# A minibinder against cyanobacterial barstar

The target was a barstar from Cyanophyceae, of the family that inhibits the ribonuclease barnase.

Target sequence: MNNILATLQGDREPGIYTITGDLALDELIAACEERHFKLFVIEGDRIASKSDFLRESSQVMNFPDYFGANWDGFEECLTDLEWLPANGYVVLYLHPEHFATAQPDDWAVLISILRSAVEQWKDTESPLFVFLQPHPSSSIEFEKL

Starting 65-residue minibinder: PLSLLSEEEREELKDAFQRAMIYVYNYIQMLEARRGAGEEESEEERRAKAILLRIMKEYRELFNQ

Computed backbone of the complex, before any changes:
């Protein structure tokens, strides 16, 4: 947990990270509120497809009514977020391995979009951080916290 | 309190609290996003926040001793 908080404080660049320890969700919520960061919590237990992910993420991020449920629309909305202005953005994606295992090609597209979005937000004053918490036996590998 | 539960039962209870926090948190976020900018917090929003705080307090009392 302390590595996550240190990352949000600027000890690490914005990026995609894997959480390897216990997650204190209440502490993460409090830390985001203190910093005026917007926290998005995606529960991946029942996300095993592109359509599942697009439905769940659009609800969590409150995408506008014009959202076309496709990857281009997801990227456009994720790099916009004007309806949710904040000093930074945090995506916490729990149990991502169900999607990654079931549809690996679409998972790769999602990861490509997330990487692009992280880079685009670096050009602004509002960073984007993505934290993945997979099962420890998962093959999902990003910089570990 | 938790000493009557097995390690597996403690993890199940911890998971149940976390899922409840996620549900209520996301519900609050939806309510906040759907009210207009500059509008006051609704009564439903205040009640949901109170529920979240109570869940977080119980969680900390059970697991962060």
């Amino acid at each position: 947990m302390n590595n996550i908080l240190a990352t949000l404080q600027g000890d690490r660049e914005p990026g995609i990270y894997t959480i390897t320890g216990d997650l204190a969700l209440d502490e993460l919520i409090a830390a985001c509120e203190e910093r005026h960061f917007k926290l998005f919590v995606i529960e991946g237990d029942r996300i095993a497809s592109k359509s599942d992910f697009l439905r769940e993420s659009s609800q969590v991020m409150n995408f506008p009514d014009y959202f076309g449920a496709n990857w281009d629309g997801f990227e456009e909305c994720l790099t916009d977020l004007e309806w949710l202005p904040a000093n930074g953005y945090v995506v916490l994606y729990l149990h991502p391995e169900h999607f990654a295992t079931a549809q690996p090609d679409d998972w790769a597209v999602l990861i490509s979009i997330l990487r692009s979005a992280v880079e685009q937000w670096k050009d602004t004053e509002s960073p984007l951080f993505v934290f993945l918490q997979p099962h420890p036996s998962s093959s999902i590998e990003f910089e570990k916290l | 309190p938790l000493s009557l539960l097995s390690e597996e039962e403690r993890e199940e209870l911890k998971d149940a609290f976390q899922r409840a926090m996620i549900y209520v948190y996301n519900y609050i976020q939806m309510l906040e996003a759907r009210r207009g900018a500059g509008e006051e917090e609704s009564e439903e929003e205040r009640r949901a926040k109170a529920i979240l705080l109570r869940i977080m307090k119980e969680y900390r009392e059970l697991f962060n001793q």

The target's site comprised a helix bearing Asp26, Ile29 and Glu33, a strand from Lys38 to Val41, and nearby loops including Asn62 and Trp83 to Pro85. All structures and effects were determined by computation, not by experiment. Each mutant was built on the best design so far, and only improvements were carried forward.

## I22M and A33V

Carrying I22M and A33V, the binder was predicted to outperform the starting design. Met22 kept the target's Val41, trading Leu25 for Glu43. Val33 extended alanine's contact with the target's Asn62 to Trp83 and Leu84, plausibly burying more nonpolar surface. Both mutations were kept, their separate contributions unknown.

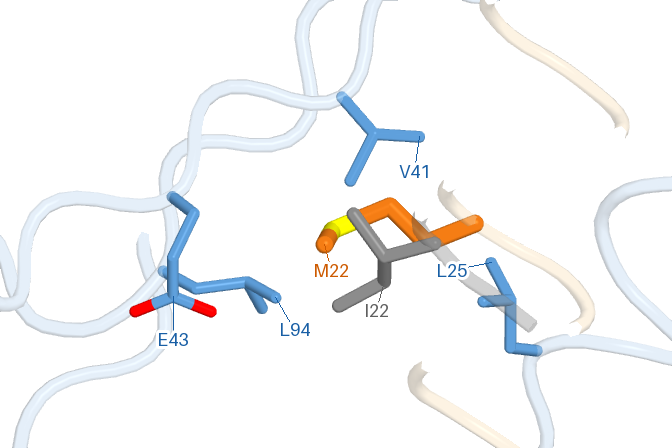
I22M near the target's Leu25, Val41 and Glu43, with the old side chain gray, the new one orange and target residues blue. In every panel, a dashed line is a polar contact in that particular model; the discussion ignores those that don't recur across predictions.

## K14E and L52I

With K14E and L52I, predicted affinity fell far below that of the best design so far. Slight contacts with the target's Asp22 and Ile29 vanished. Perhaps more importantly, the binder's Tyr25 and Gln18 lost their hydrogen bonds to the target's backbone, and its Glu41 approached the target's like-charged Glu33.

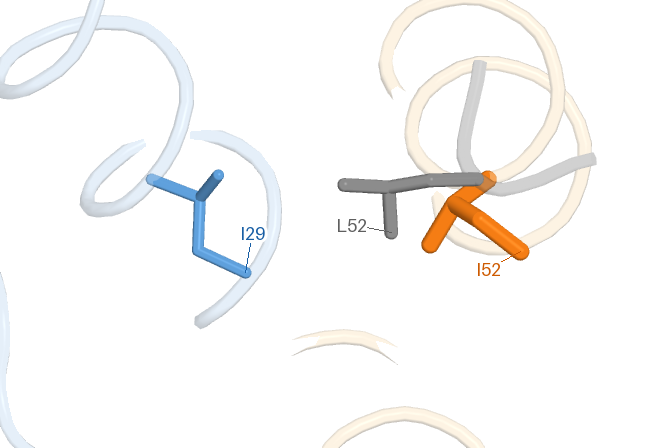
L52I beside the target's Ile29.

## Y25E and A37N

The Y25E/A37N mutant was a worse predicted binder than the best design so far. Tyr25 had lain against the target's Ile29 and Leu39, hydrogen-bonding to the Leu39 backbone; glutamate only grazed them. Asn37 added a bond to the target's Glu82 backbone, apparently too little to offset replacing a ring with a charge on nonpolar surface.

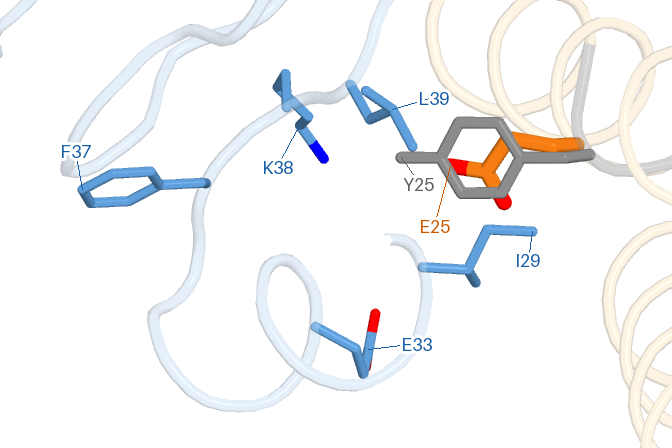
Y25E with the target's Ile29, Lys38 and Leu39.

## N26G and E32D

As a variant of the best design so far, N26G/E32D was expected to bind more weakly. The shorter Asp32 kept the salt bridge to the target's Lys38 but no longer reached Leu84. Gly26 gave up only marginal contacts, though glycine may also have loosened the binder's first helix.

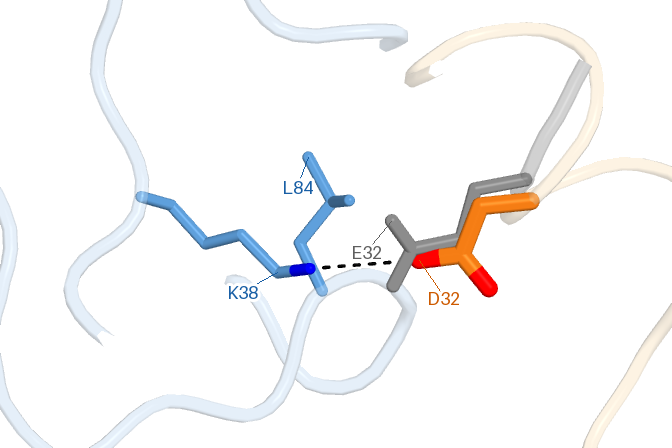
E32D with the target's Lys38 and Leu84.

## M56R and Y59A

The binder carrying M56R and Y59A roughly matched the best design so far in predicted binding. Arg56 preserved methionine's packing on the target's Asp26 and Ile29 and added salt bridges to Asp26 and Glu33. That gain may have balanced the loss of the binder's Tyr59, which had rested on Asp26.

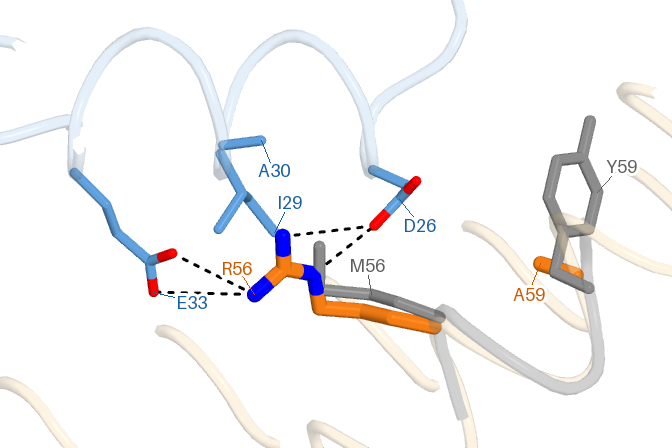
M56R and Y59A with the target's Asp26, Ile29 and Glu33.

## N26I and V33L

For N26I with V33L, computed affinity dropped sharply from the best design so far. Ile26 gained packing on the target's Val41, but Leu33 retained only Asn62, losing Trp83 and Leu84. The binder's Gln29 also left the target's Leu39 and Phe40. Leucine possibly fitted poorly where compact valine had sat.

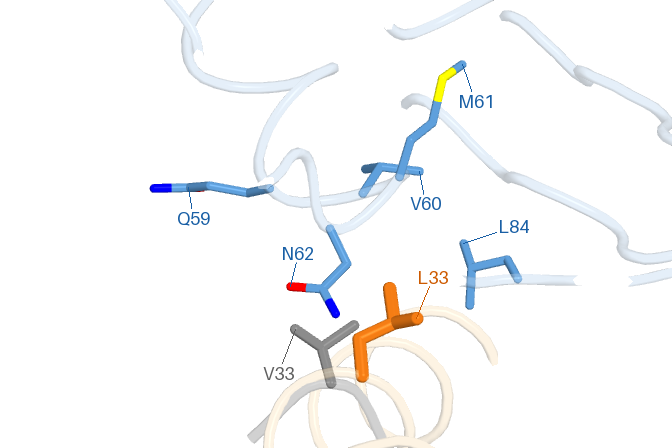
V33L near the target's Asn62 and Leu84, with the old binder laid onto the new pose.

## M30Q and E32L

The M30Q/E32L mutant was modelled as a poorer binder than the best design so far. Gln30 formed hydrogen bonds to the target's Asn62 and Gln59 backbone, but Leu32 lost both Lys38 and Leu84, and the binder's Val33 slipped off Trp83. The new bonds seemingly could not replace the salt bridge and packing.

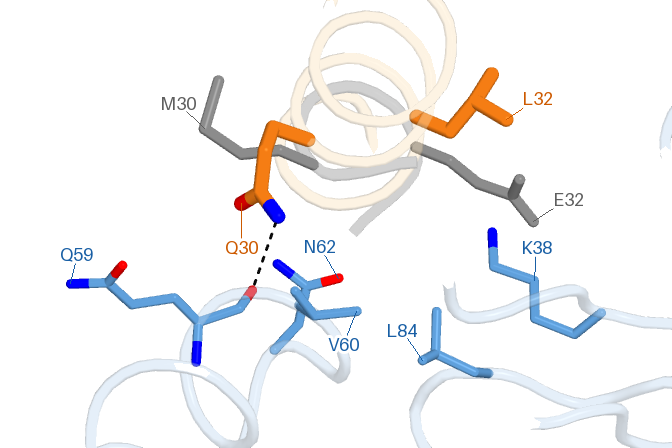
M30Q and E32L with the target's Lys38, Gln59, Asn62 and Leu84.

## Y25E and E32R

Combining Y25E with E32R gave a far weaker predicted binder than the best design so far. It could not be placed reliably on the target, so its contacts were unknown. The tyrosine ring was gone, and arginine would presumably repel the target's Lys38, which glutamate had attracted.

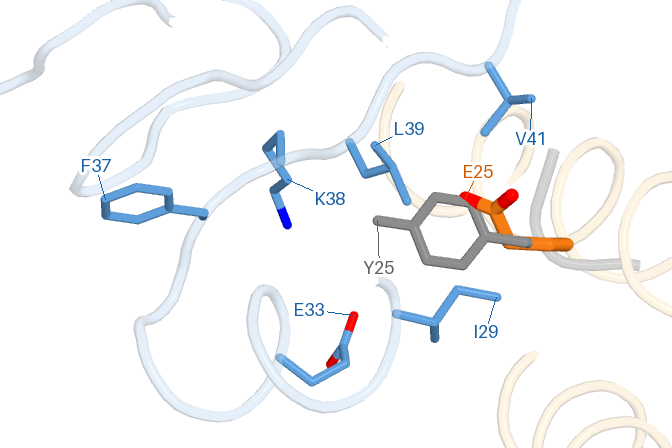
Y25E near the target's Ile29 and Leu39, with the mutant laid onto the earlier design's pose.

## Q18Y and L53Q

With Q18Y and L53Q, the binder was predicted to surpass the best design so far. Tyr18 kept glutamine's hydrogen bond to the target's Leu23 backbone, added one to the Leu25 backbone, and packed against Ala24 and Leu25. Position 53 made no lasting contact before or after, so tyrosine was the likelier cause. Both mutations were carried forward.

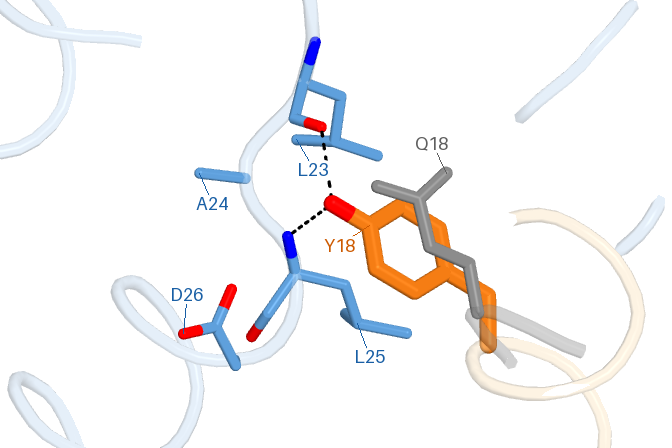
Q18Y with the target's Leu23, Ala24 and Leu25.

## E32F and Y59V

Predicted affinity was greatly diminished by E32F with Y59V, relative to the best design so far. Phe32 lost the target's Lys38 and Leu84, and Val59 lost Asp26. The binder shifted, and its Tyr18 lost its backbone bonds at the far end of the site. A new salt bridge from binder Glu45 to target Lys38 apparently did not compensate.

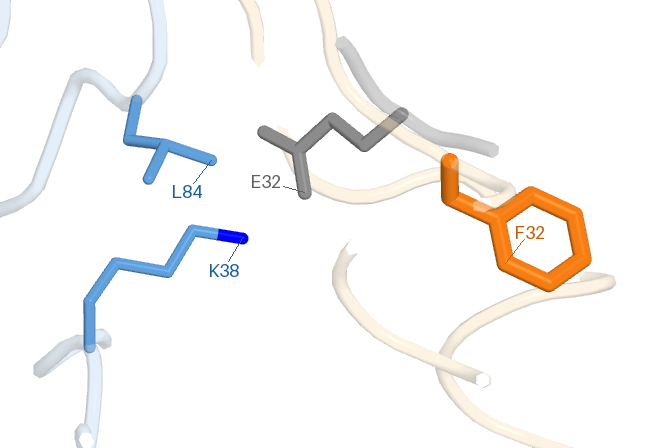
E32F with the target's Lys38 and Leu84.

## K14R and M30T

The K14R/M30T mutant was predicted to bind about as well as the best design so far. Arg14 dropped a faint contact with the target's Leu23, while Thr30 hydrogen-bonded to Asn62, which methionine had merely brushed. Both changes seemed peripheral, and neither was kept.

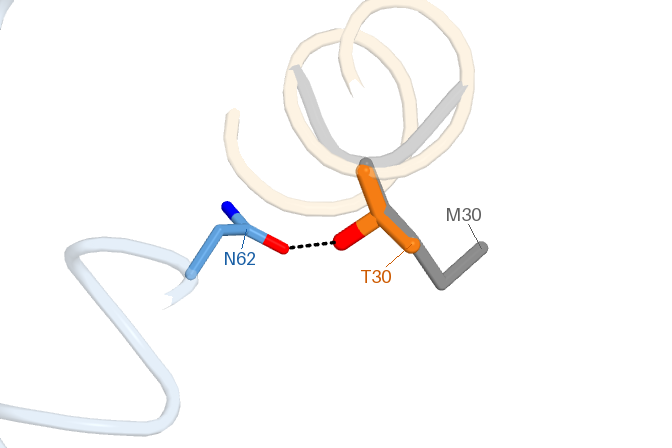
M30T beside the target's Asn62.

## M22K and R60N

M22K with R60N gave a binder computed to be about as effective as the best design so far. Lysine's hydrocarbon stem took over methionine's packing on the target's Leu25 and Val41, and its charged tip paired with Glu43. Asn60 lost a contact with the target's Asp26 that was only slight in this design.

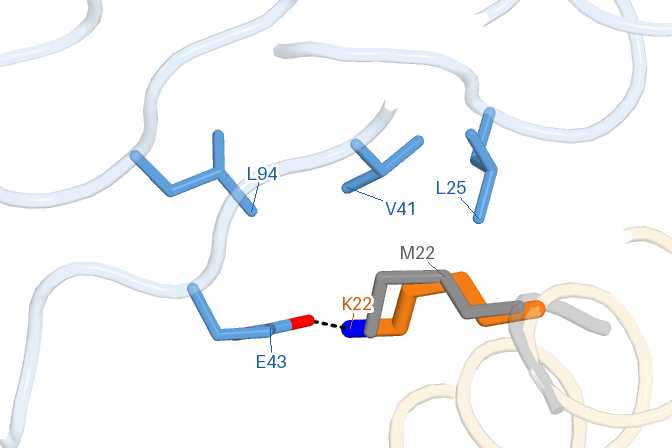
M22K with the target's Leu25, Val41 and Glu43.

## Y18S and A37D

Carrying Y18S and A37D, the binder was predicted to underperform the best design so far. Serine, probably too short, lost tyrosine's packing and backbone bonds along the target's Leu23 to Leu25. Asp37 hardly reached the target's Pro85, where alanine had packed, so both ends of the interface thinned.

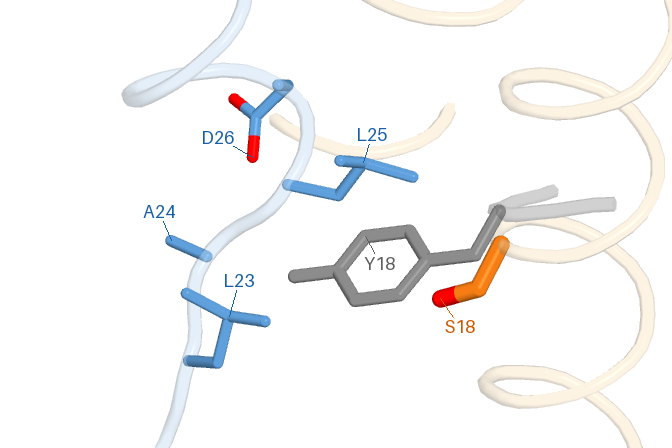
Y18S with the target's Leu23, Ala24 and Leu25.

## Q29N and M30K

With Q29N and M30K, predicted affinity improved over the best design so far. Asn29 exchanged a hydrogen bond to the target's Leu39 backbone for packing on Leu84, while Lys30 only skimmed Gln59 and Asn62. The binder's Gln53 gained a hydrogen bond to the target's Glu33. These modest changes did not clearly explain the gain. Both mutations were kept.

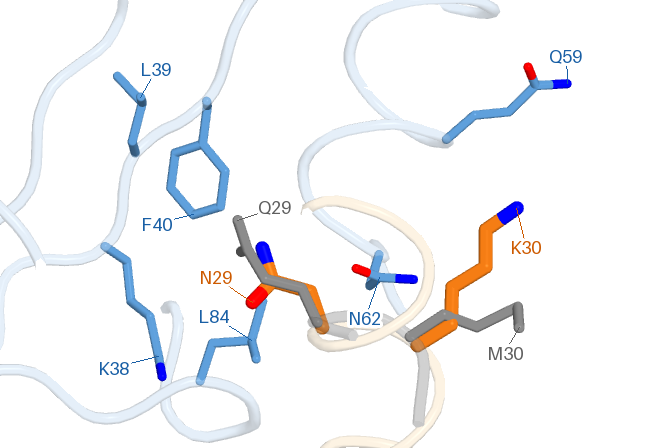
Q29N and M30K with the target's Leu39, Gln59, Asn62 and Leu84.

## E32D and Q53T

The E32D/Q53T mutant was a worse modelled binder than the best design so far. Asp32 held both Lys38 and Leu84 of the target, but Thr53 lost the hydrogen bond to Glu33, and the binder's Ala37 left the target's Pro85. Either loss could have mattered.

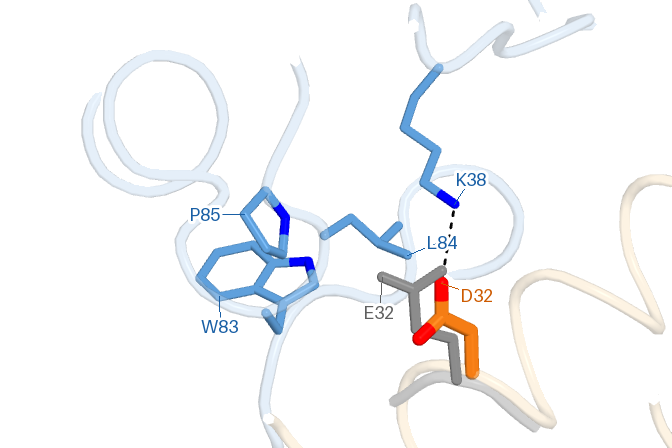
E32D with the target's Lys38, Leu84 and Pro85.

## R19N and Q53Y

As a variant of the best design so far, R19N/Q53Y was expected to bind about equally well. Position 19 stayed clear of the target. Tyr53 gave up the bond to the target's Glu33, while the binder's Met56 gained packing on Ala30, suggesting that the bond was replaceable.

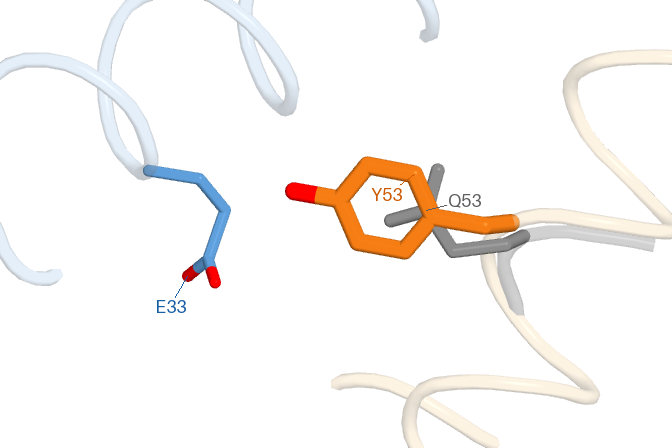
Q53Y beside the target's Glu33.

## R19S and V33M

The binder carrying R19S and V33M fell far short of the best design so far in predicted binding. Position 19 again made no stable contact. Met33 kept the target's Asn62 and Trp83 but lost Leu84, as leucine had, which suggested that longer side chains suited this spot poorly.

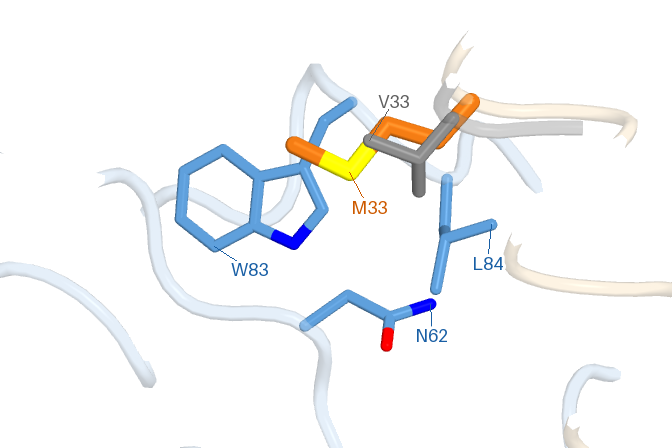
V33M with the target's Asn62, Trp83 and Leu84.

## R19H and E32D

With R19H and E32D, computed affinity was much lower than for the best design so far. His19 did not engage the target, and Asp32 retained Lys38 and Leu84. The binder's Ala37 lost the target's Pro85, and its Gln53 lost Glu33. The shorter acid may have altered the binder's seating, though the contacts hardly explained so large a drop.

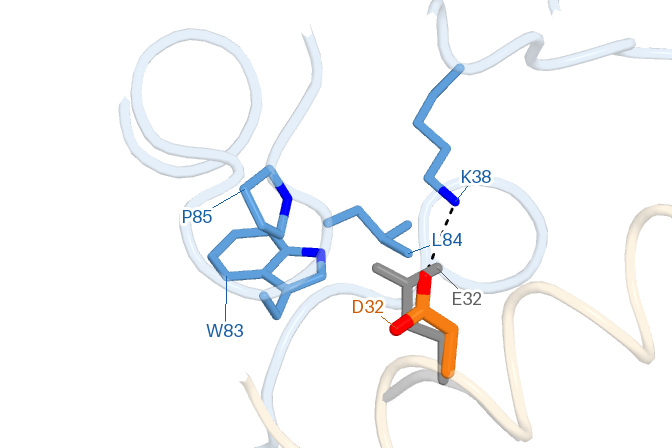
E32D with the target's Lys38, Trp83, Leu84 and Pro85.

## What the predictions favored

The best design overall carried Q18Y, I22M, Q29N, M30K, A33V and L53Q. It had a confidently modelled interface and was predicted to bind far better than the starting design.

Final sequence: PLSLLSEEEREELKDAFYRAMMYVYNYINKLEVRRGAGEEESEEERRAKAILQRIMKEYRELFNQ

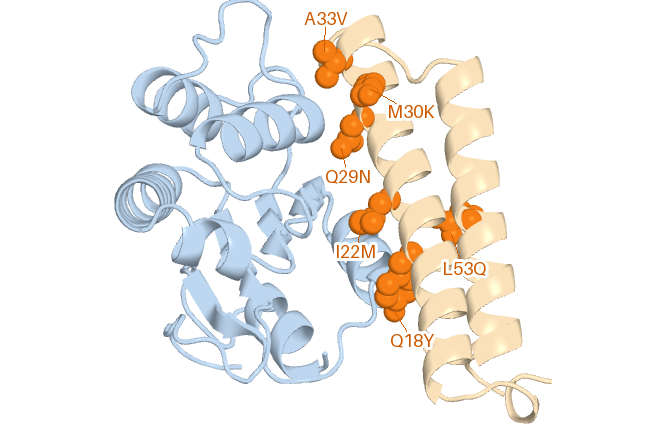
The final complex, with the target pale blue, the binder pale orange and side chains differing from the start as orange spheres.

Although mutations were only tested in pairs, the predictions pointed to the binder's first helix as the main anchor. They favored tyrosines at binder positions 18 and 25, each combining ring packing with hydrogen bonds to the target's backbone. Binder position 22 suited a long side chain, methionine or lysine, across the target's Leu25 and Val41. Further along, the favored set was Glu32 facing the target's Lys38, with Asn29, compact Val33 and Ala37 covering the target's Trp83 to Pro85.

The binder's second helix met the target's Asp26, Ile29 and Glu33 through positions 53, 56, 59 and 60, and tolerated more variation, including arginine at 56. The predictions argued against replacing binder Tyr18 with serine or Tyr25 with glutamate, lengthening Val33, or changing Glu32: every mutant at that position fared worse, even those with aspartate.